# Editing a minibinder against a bacterial acyl carrier protein

The target was a bacterial acyl carrier protein: MTRDDIMEKVVEVLEDALGADPEDIVPAASLTADLDAESIDFLDIVFKLEQTFGFKVGQGELFPENMTDNEEWVQGDDITEAGMAMLQEKLPHVDLTPVIESKKVSKLAGIVTVDSIVNFVERKLDAAG

The starting minibinder: SDFSEILEFLRFLIDKGDFRNERTVEKFQRYFDILAQQAESGGELEAVRELRREFLEKVLENQ

A model of the two together, with the target as the first chain:
């Protein structure tokens, strides 16, 4: 399955889950900031991705969980070295540049884009072999 | 496995507690229906019903 094939199916998933216009579902679009996704929509997206591509998605694999309660990872709005390492390990599909450069946990808001979803699916299918 | 993972994720979202959008509430209700259909024991069905009850209480509190 090519990346273009994955993108077409991801657009359909996001259109279904979010009610977004397909012309707005572009690679750089943030799911929350640009496509108006809410927390439950990520469960719906996960479920639809599993049905469409035949893999399983674990809790926290696709979208970052709230890390502000963990003083090892976050102190105020600042992400620690341990927190940054955890994010990079858990979210290899996400372009974390805004968070890495700022070290601010507030920059995680809106960090997951359409391209992040395509990257995630691509990595999952490669792992399955 | 899928039942437990979905139930645990719904519990997590409910504890985070932002349900002001009617579309969002409808999605929760749909996933509770799915879990109730997938429940393989009385214990699993009761776990779904208990979480649904907690959810609805939080929805009313946010009004």
């Amino acid at each position: 399955m090519t990346r273009d094939d994955i993108m077409e199916k991801v657009v359909e998933v996001l259109e279904d889950a979010l009610g977004a216009d397909p012309e707005d579902i572009v690679p750089a679009a943030s799911l929350t900031a640009d496509l108006d996704a809410e927390s439950i929509d990520f469960l719906d997206i996960v479920f639809k991705l599993e049905q469409t591509f035949g893999f399983k998605v674990g809790q926290g694999e696709l979208f970052p969980e709230n890390m502000t309660d963990n003083e090892e990872w976050v102190q105020g709005d600042d992400i620690t070295e341990a927190g940054m390492a955890m994010l990079q390990e858990k979210l290899p599909h996400v372009d974390l540049t805004p968070v890495i450069e700022s070290k601010k946990v507030s920059k995680l808001a809106g960090i997951v884009t359409v391209d992040s979803i395509v990257n995630f699916v691509e990595r999952k299918l490669d792992a399955a072999g | 496995s899928d039942f437990s993972e979905i139930l645990e994720f719904l519990r997590f979202l409910i504890d985070k507690g932002d349900f002001r959008n009617e579309r969002t509430v409808e999605k929760f209700q749909r996933y509770f229906d799915i879990l109730a259909q997938q429940a393989e024991s009385g214990g699993e069905l009761e776990a779904v019903r208990e979480l649904r009850r907690e959810f609805l209480e939080k929805v009313l509190e946010n009004q």

All structures and binding changes here were predicted by a computational model, and none was measured.

## Around the binder's two interface helices

Round 1: with E to G at position 8, the binder was predicted to bind about as tightly as before. Neither residue, in helix 1, made steady contact with the target. Binder R30 moved away from the similarly charged target K48, to no evident benefit. The starting design remained the parent sequence.

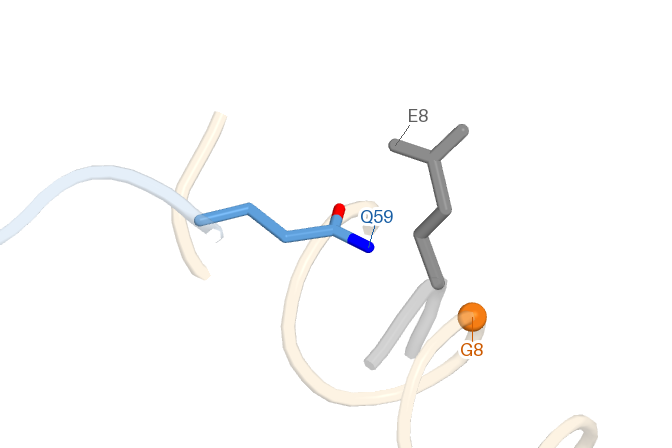
E to G at position 8 near target Q59, with the old side chain gray, the new one orange and target residues blue. In every panel, a dashed line is a polar contact in that particular model; the text follows the consensus of the predictions, so the two can differ.

Round 2 tried N to Q at position 21, and the predicted binding outlook was neutral. In its loop, N21 had hydrogen-bonded to target E38 and rested against it, whereas the longer Q only grazed it. That bond seemed dispensable, and the edit was not kept.

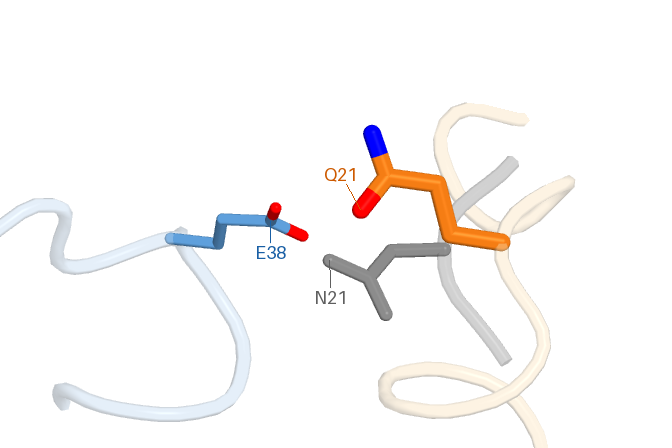
N to Q at position 21, beside target E38.

In round 3, the computed outcome of R to Y at position 30 was no real change in binding. R30, in helix 2, had formed a salt bridge with target D44 but also sat near the positive K48. Y made no lasting contact, so perhaps an attraction and a repulsion were lost together. R stayed.

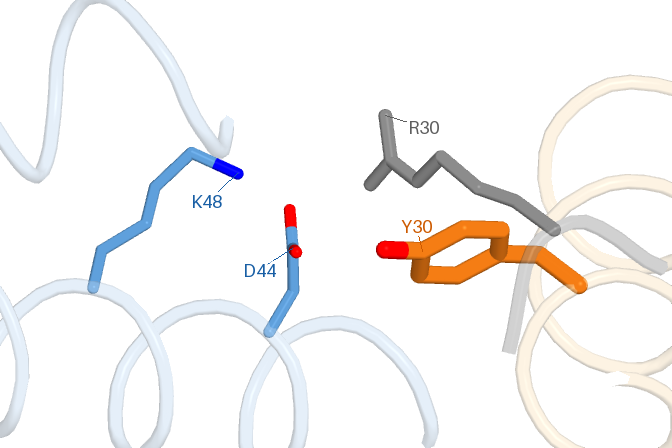
R to Y at position 30, with target D44 and K48.

Round 4 made E to R at position 8, and binding was expected to be comparable. The reversed charge found no steady partner either, and binder Y31 lost contact with target F47 without apparent cost. The parent sequence stood.

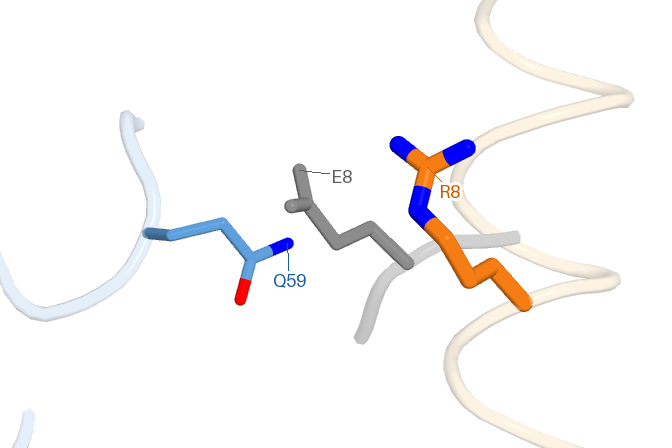
E to R at position 8, near target Q59.

In round 5, R to F at position 30 left the predicted interaction much as it was. The ring settled against target F47, as did binder I34, but the salt bridge to D44 was gone. New hydrophobic contact may merely have replaced the ionic one, and the edit was dropped.

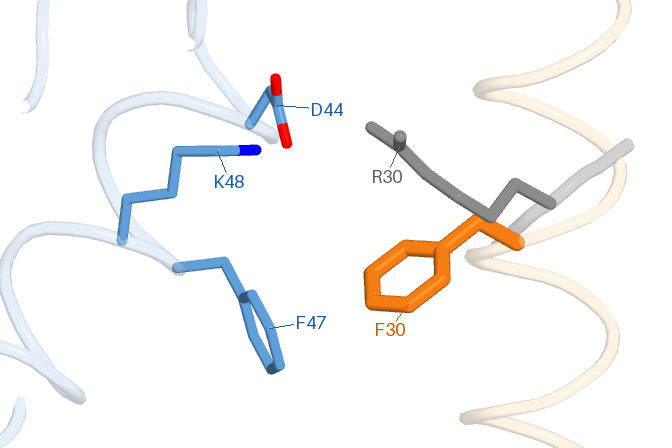
R to F at position 30, with target D44, F47 and K48.

Round 6: with L to R at position 10, the binder was predicted to bind less tightly. L10, in helix 1, had only brushed target I40 and L43, and the variant could not be placed reliably on the target. A long, charged side chain probably suited those nonpolar neighbors poorly. L was retained.

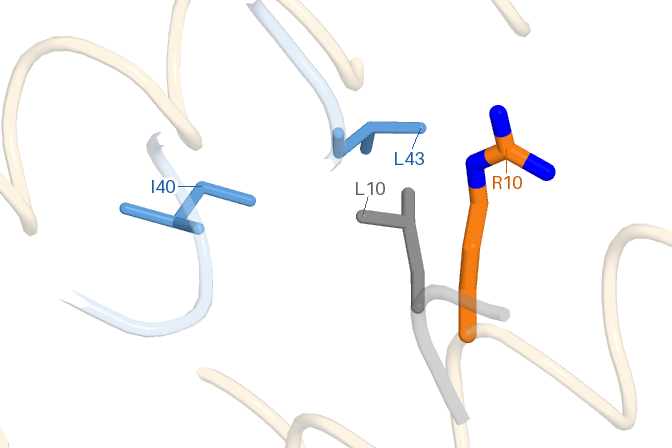
L to R at position 10, overlaid on the earlier pose, with target I40 and L43.

Round 7 tried D to E at position 2, and the computed outlook was neutral. D2, in the N-terminal loop, had formed a salt bridge with target K56. E preserved the charge, but the variant's placement was too uncertain to tell whether the bridge survived. D stayed.

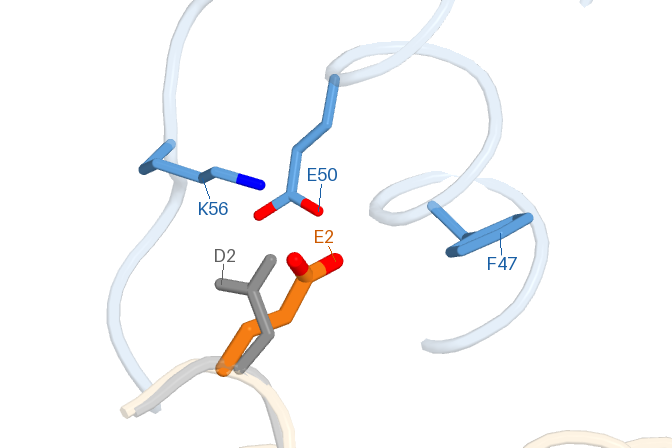
D to E at position 2, overlaid on the earlier pose, with target F47, E50 and K56.

In round 8, the predicted outcome of E to A at position 8 was essentially unchanged binding. Like E, G and R, A had no steady contact, suggesting that the target was indifferent to this position in this pose. It was not adopted.

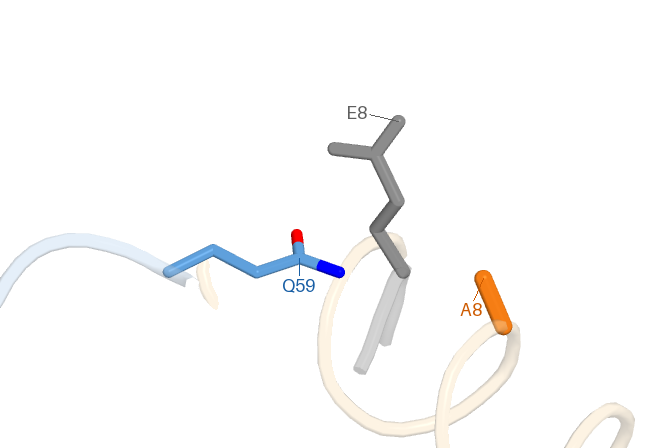
E to A at position 8, near target Q59.

Round 9 made F to L at position 9, and binding was expected to be similar. Both hydrophobic side chains leaned from helix 1 onto target L43, so the aromatic ring seemed unnecessary for that contact. The parent sequence was unchanged.

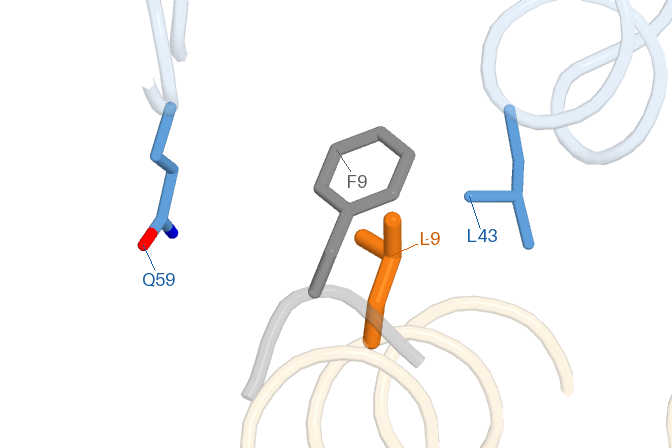
F to L at position 9, with target L43 and Q59.

## Near the target's acidic patch and helix face

In round 10, T to V at position 24 strengthened the predicted interaction. T24, in helix 2, had hydrogen-bonded to target E38 and touched I40. V, similar in shape but with a methyl replacing the hydroxyl, nestled against both. Nonpolar contact seemed worth more here than the hydrogen bond, and this variant became the parent sequence.

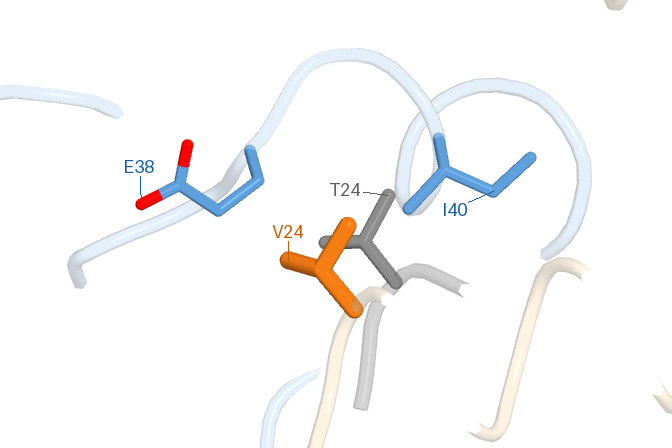
T to V at position 24, with target E38 and I40.

Round 11: with E to D at position 5, the binder was predicted to bind just as tightly. Neither acid held a contact from this spot in helix 1, so shortening it probably had little to disturb. E stayed.

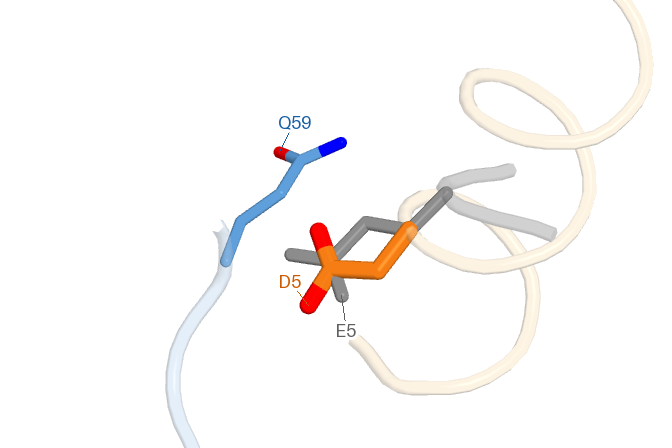
E to D at position 5, near target Q59.

Round 12 tried R to H at position 23, and the predicted outlook was negative. From helix 2, R23 had formed a salt bridge with target D41 and a hydrogen bond to the D36 backbone. No dependable pose emerged for H, which is shorter and mostly uncharged and so probably could not do both jobs. R was kept.

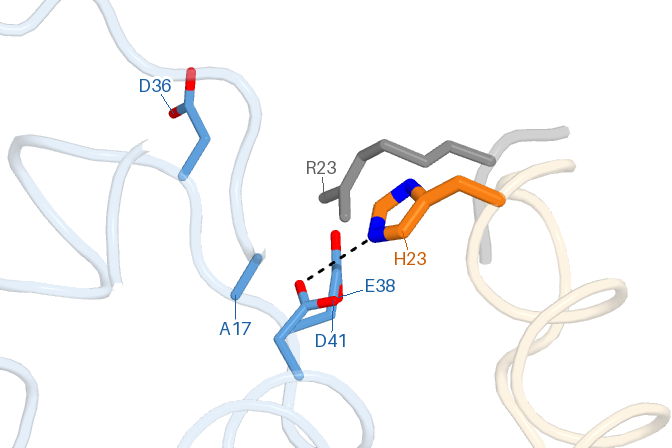
R to H at position 23, with target A17, D36, E38 and D41.

In round 13, the computed outcome of F to S at position 9 was a gain in binding. S still touched target L43, and binder L10 and L13 now packed against it too, while Y31 let go. Binder E5 also gained a salt bridge with target K56. Since L had made no difference, a much smaller side chain may have been needed to let helix 1 settle closer. The edit joined the parent sequence.

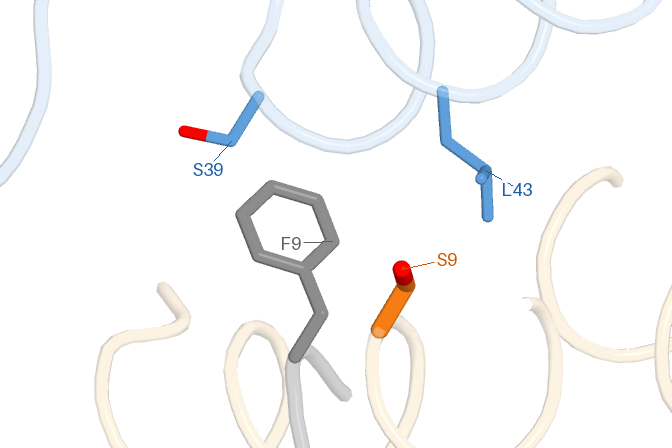
F to S at position 9, with target S39 and L43.

Round 14 made K to D at position 27, and binding was expected to be far poorer. K27, in helix 2, had formed salt bridges with target D41 and D44, hydrogen-bonded to the A17 backbone and lain against I40 and D44. The variant had no trustworthy pose, plausibly because a short acid now faced two other acids. It was discarded.

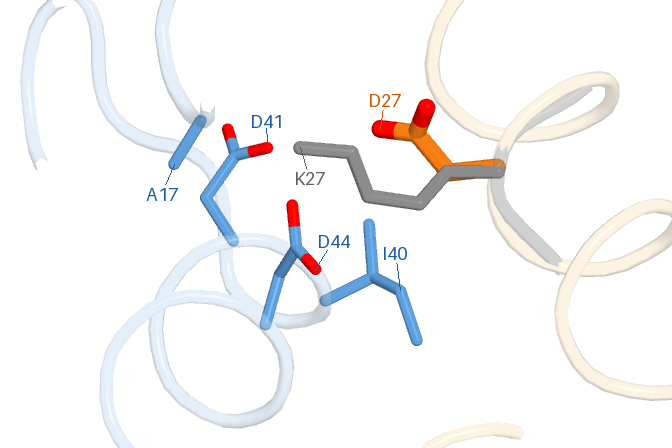
K to D at position 27, overlaid on the earlier pose, with target A17, I40, D41 and D44.

In round 15, K to R at position 27 greatly weakened the predicted interaction. R kept the bridge to target D41 but lost D44 and I40, and bonded to the backbone of L18 instead of A17. The binder shifted, gaining hydrogen bonds to target V57 and Q59 while losing both bridges to K56 and the contact between binder I6 and target F47. Positive charge alone was apparently insufficient, and lysine's compact tip may have fitted better than the broad guanidinium. K stayed.

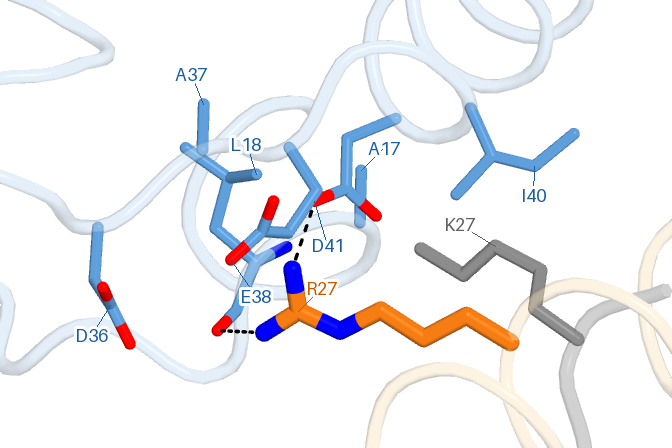
K to R at position 27, with target A17, L18, D36, A37, E38, I40 and D41.

## The binder's N-terminus and the surface around target I40

Round 16: with S to M at position 1, the binder was predicted to bind more tightly. S1 had no stable contact, whereas M reached target L43 and V46 and hydrogen-bonded to E50 through its own backbone. Binder Y31 regained L43, and D2 lost its bridge to target K56. Covering more hydrophobic surface probably outweighed that loss, and the edit was carried forward.

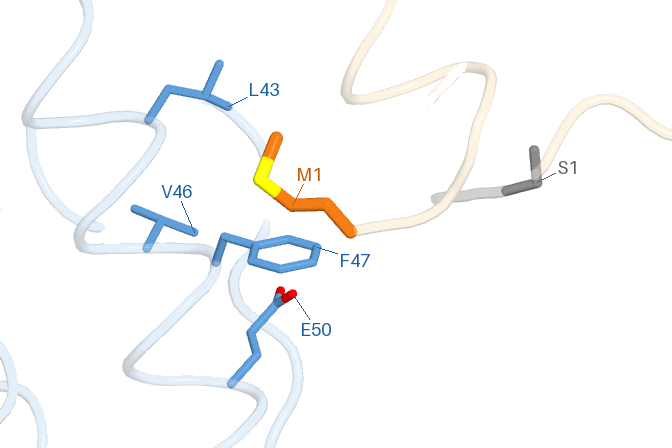
S to M at position 1, with the old binder overlaid on the new pose, beside target L43, V46, F47 and E50.

Round 17 tried L to A at position 13, and the computed outlook was positive. L13, in helix 1, had touched target S39, I40 and L43. A touched only S39 but added a hydrogen bond to it from the binder backbone. Binder M1 and E5 also reached target Q59, and S9 bonded to E65, although S9 left L43 and V24 left I40. Removing bulk may have let the helix seat differently. This became the parent sequence.

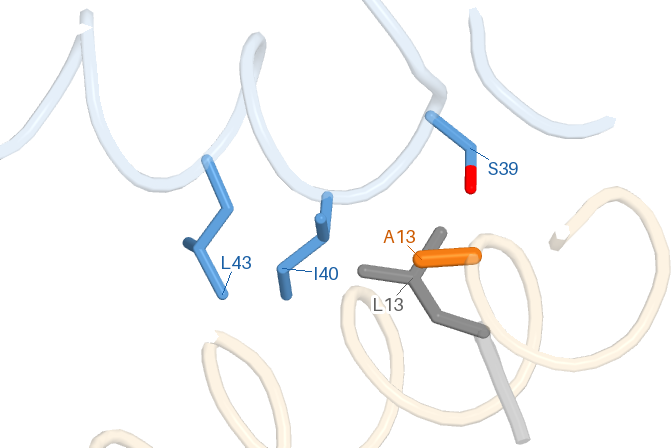
L to A at position 13, with target S39, I40 and L43.

Round 18 made F to N at position 28, and the predicted outcome was a large loss of binding. Both residues touched target I40 from helix 2, but with N, binder A13 lost its bond to target S39 and F12 lost contact with target N66. A small polar amide probably covered I40 poorly, and the ring may also have braced helix 1. F was retained.

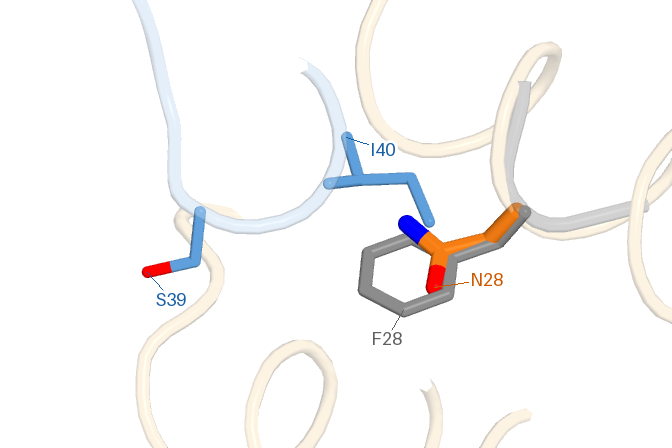
F to N at position 28, with target S39 and I40.

## The resulting interface

The best design carried S to M at position 1, F to S at position 9, L to A at position 13 and T to V at position 24. It was predicted to bind far better than the start, with a confidently modelled interface.

Its sequence: MDFSEILESLRFAIDKGDFRNERVVEKFQRYFDILAQQAESGGELEAVRELRREFLEKVLENQ

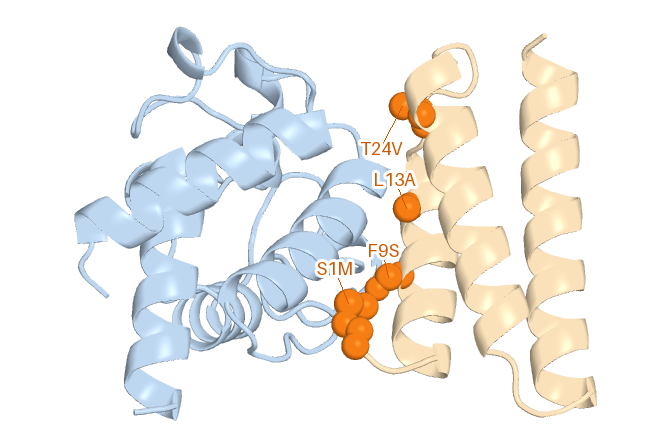
The whole final complex, with the target pale blue, the binder pale orange and side chains differing from the start as orange spheres.

The predictions favored positive side chains of the right shape at the target's acidic patch: binder K27 for D41 and D44, and R23 for D41 and the D36 backbone. They also favored nonpolar cover for target I40, L43, V46 and F47, supplied by binder F28, L10, M1, I6 and Y31, though Y31 and I6 were never edited. V was preferred to T at position 24, beside target E38.

Along helix 1, small residues were favored at positions 9 and 13, which ended up hydrogen-bonded to target E65 and S39. Edits at positions 2, 5, 8, 21 and 30 made little predicted difference in the designs where they were tried. The models argued against R at position 10, H at position 23 and, most strongly, D or R at position 27 and N at position 28.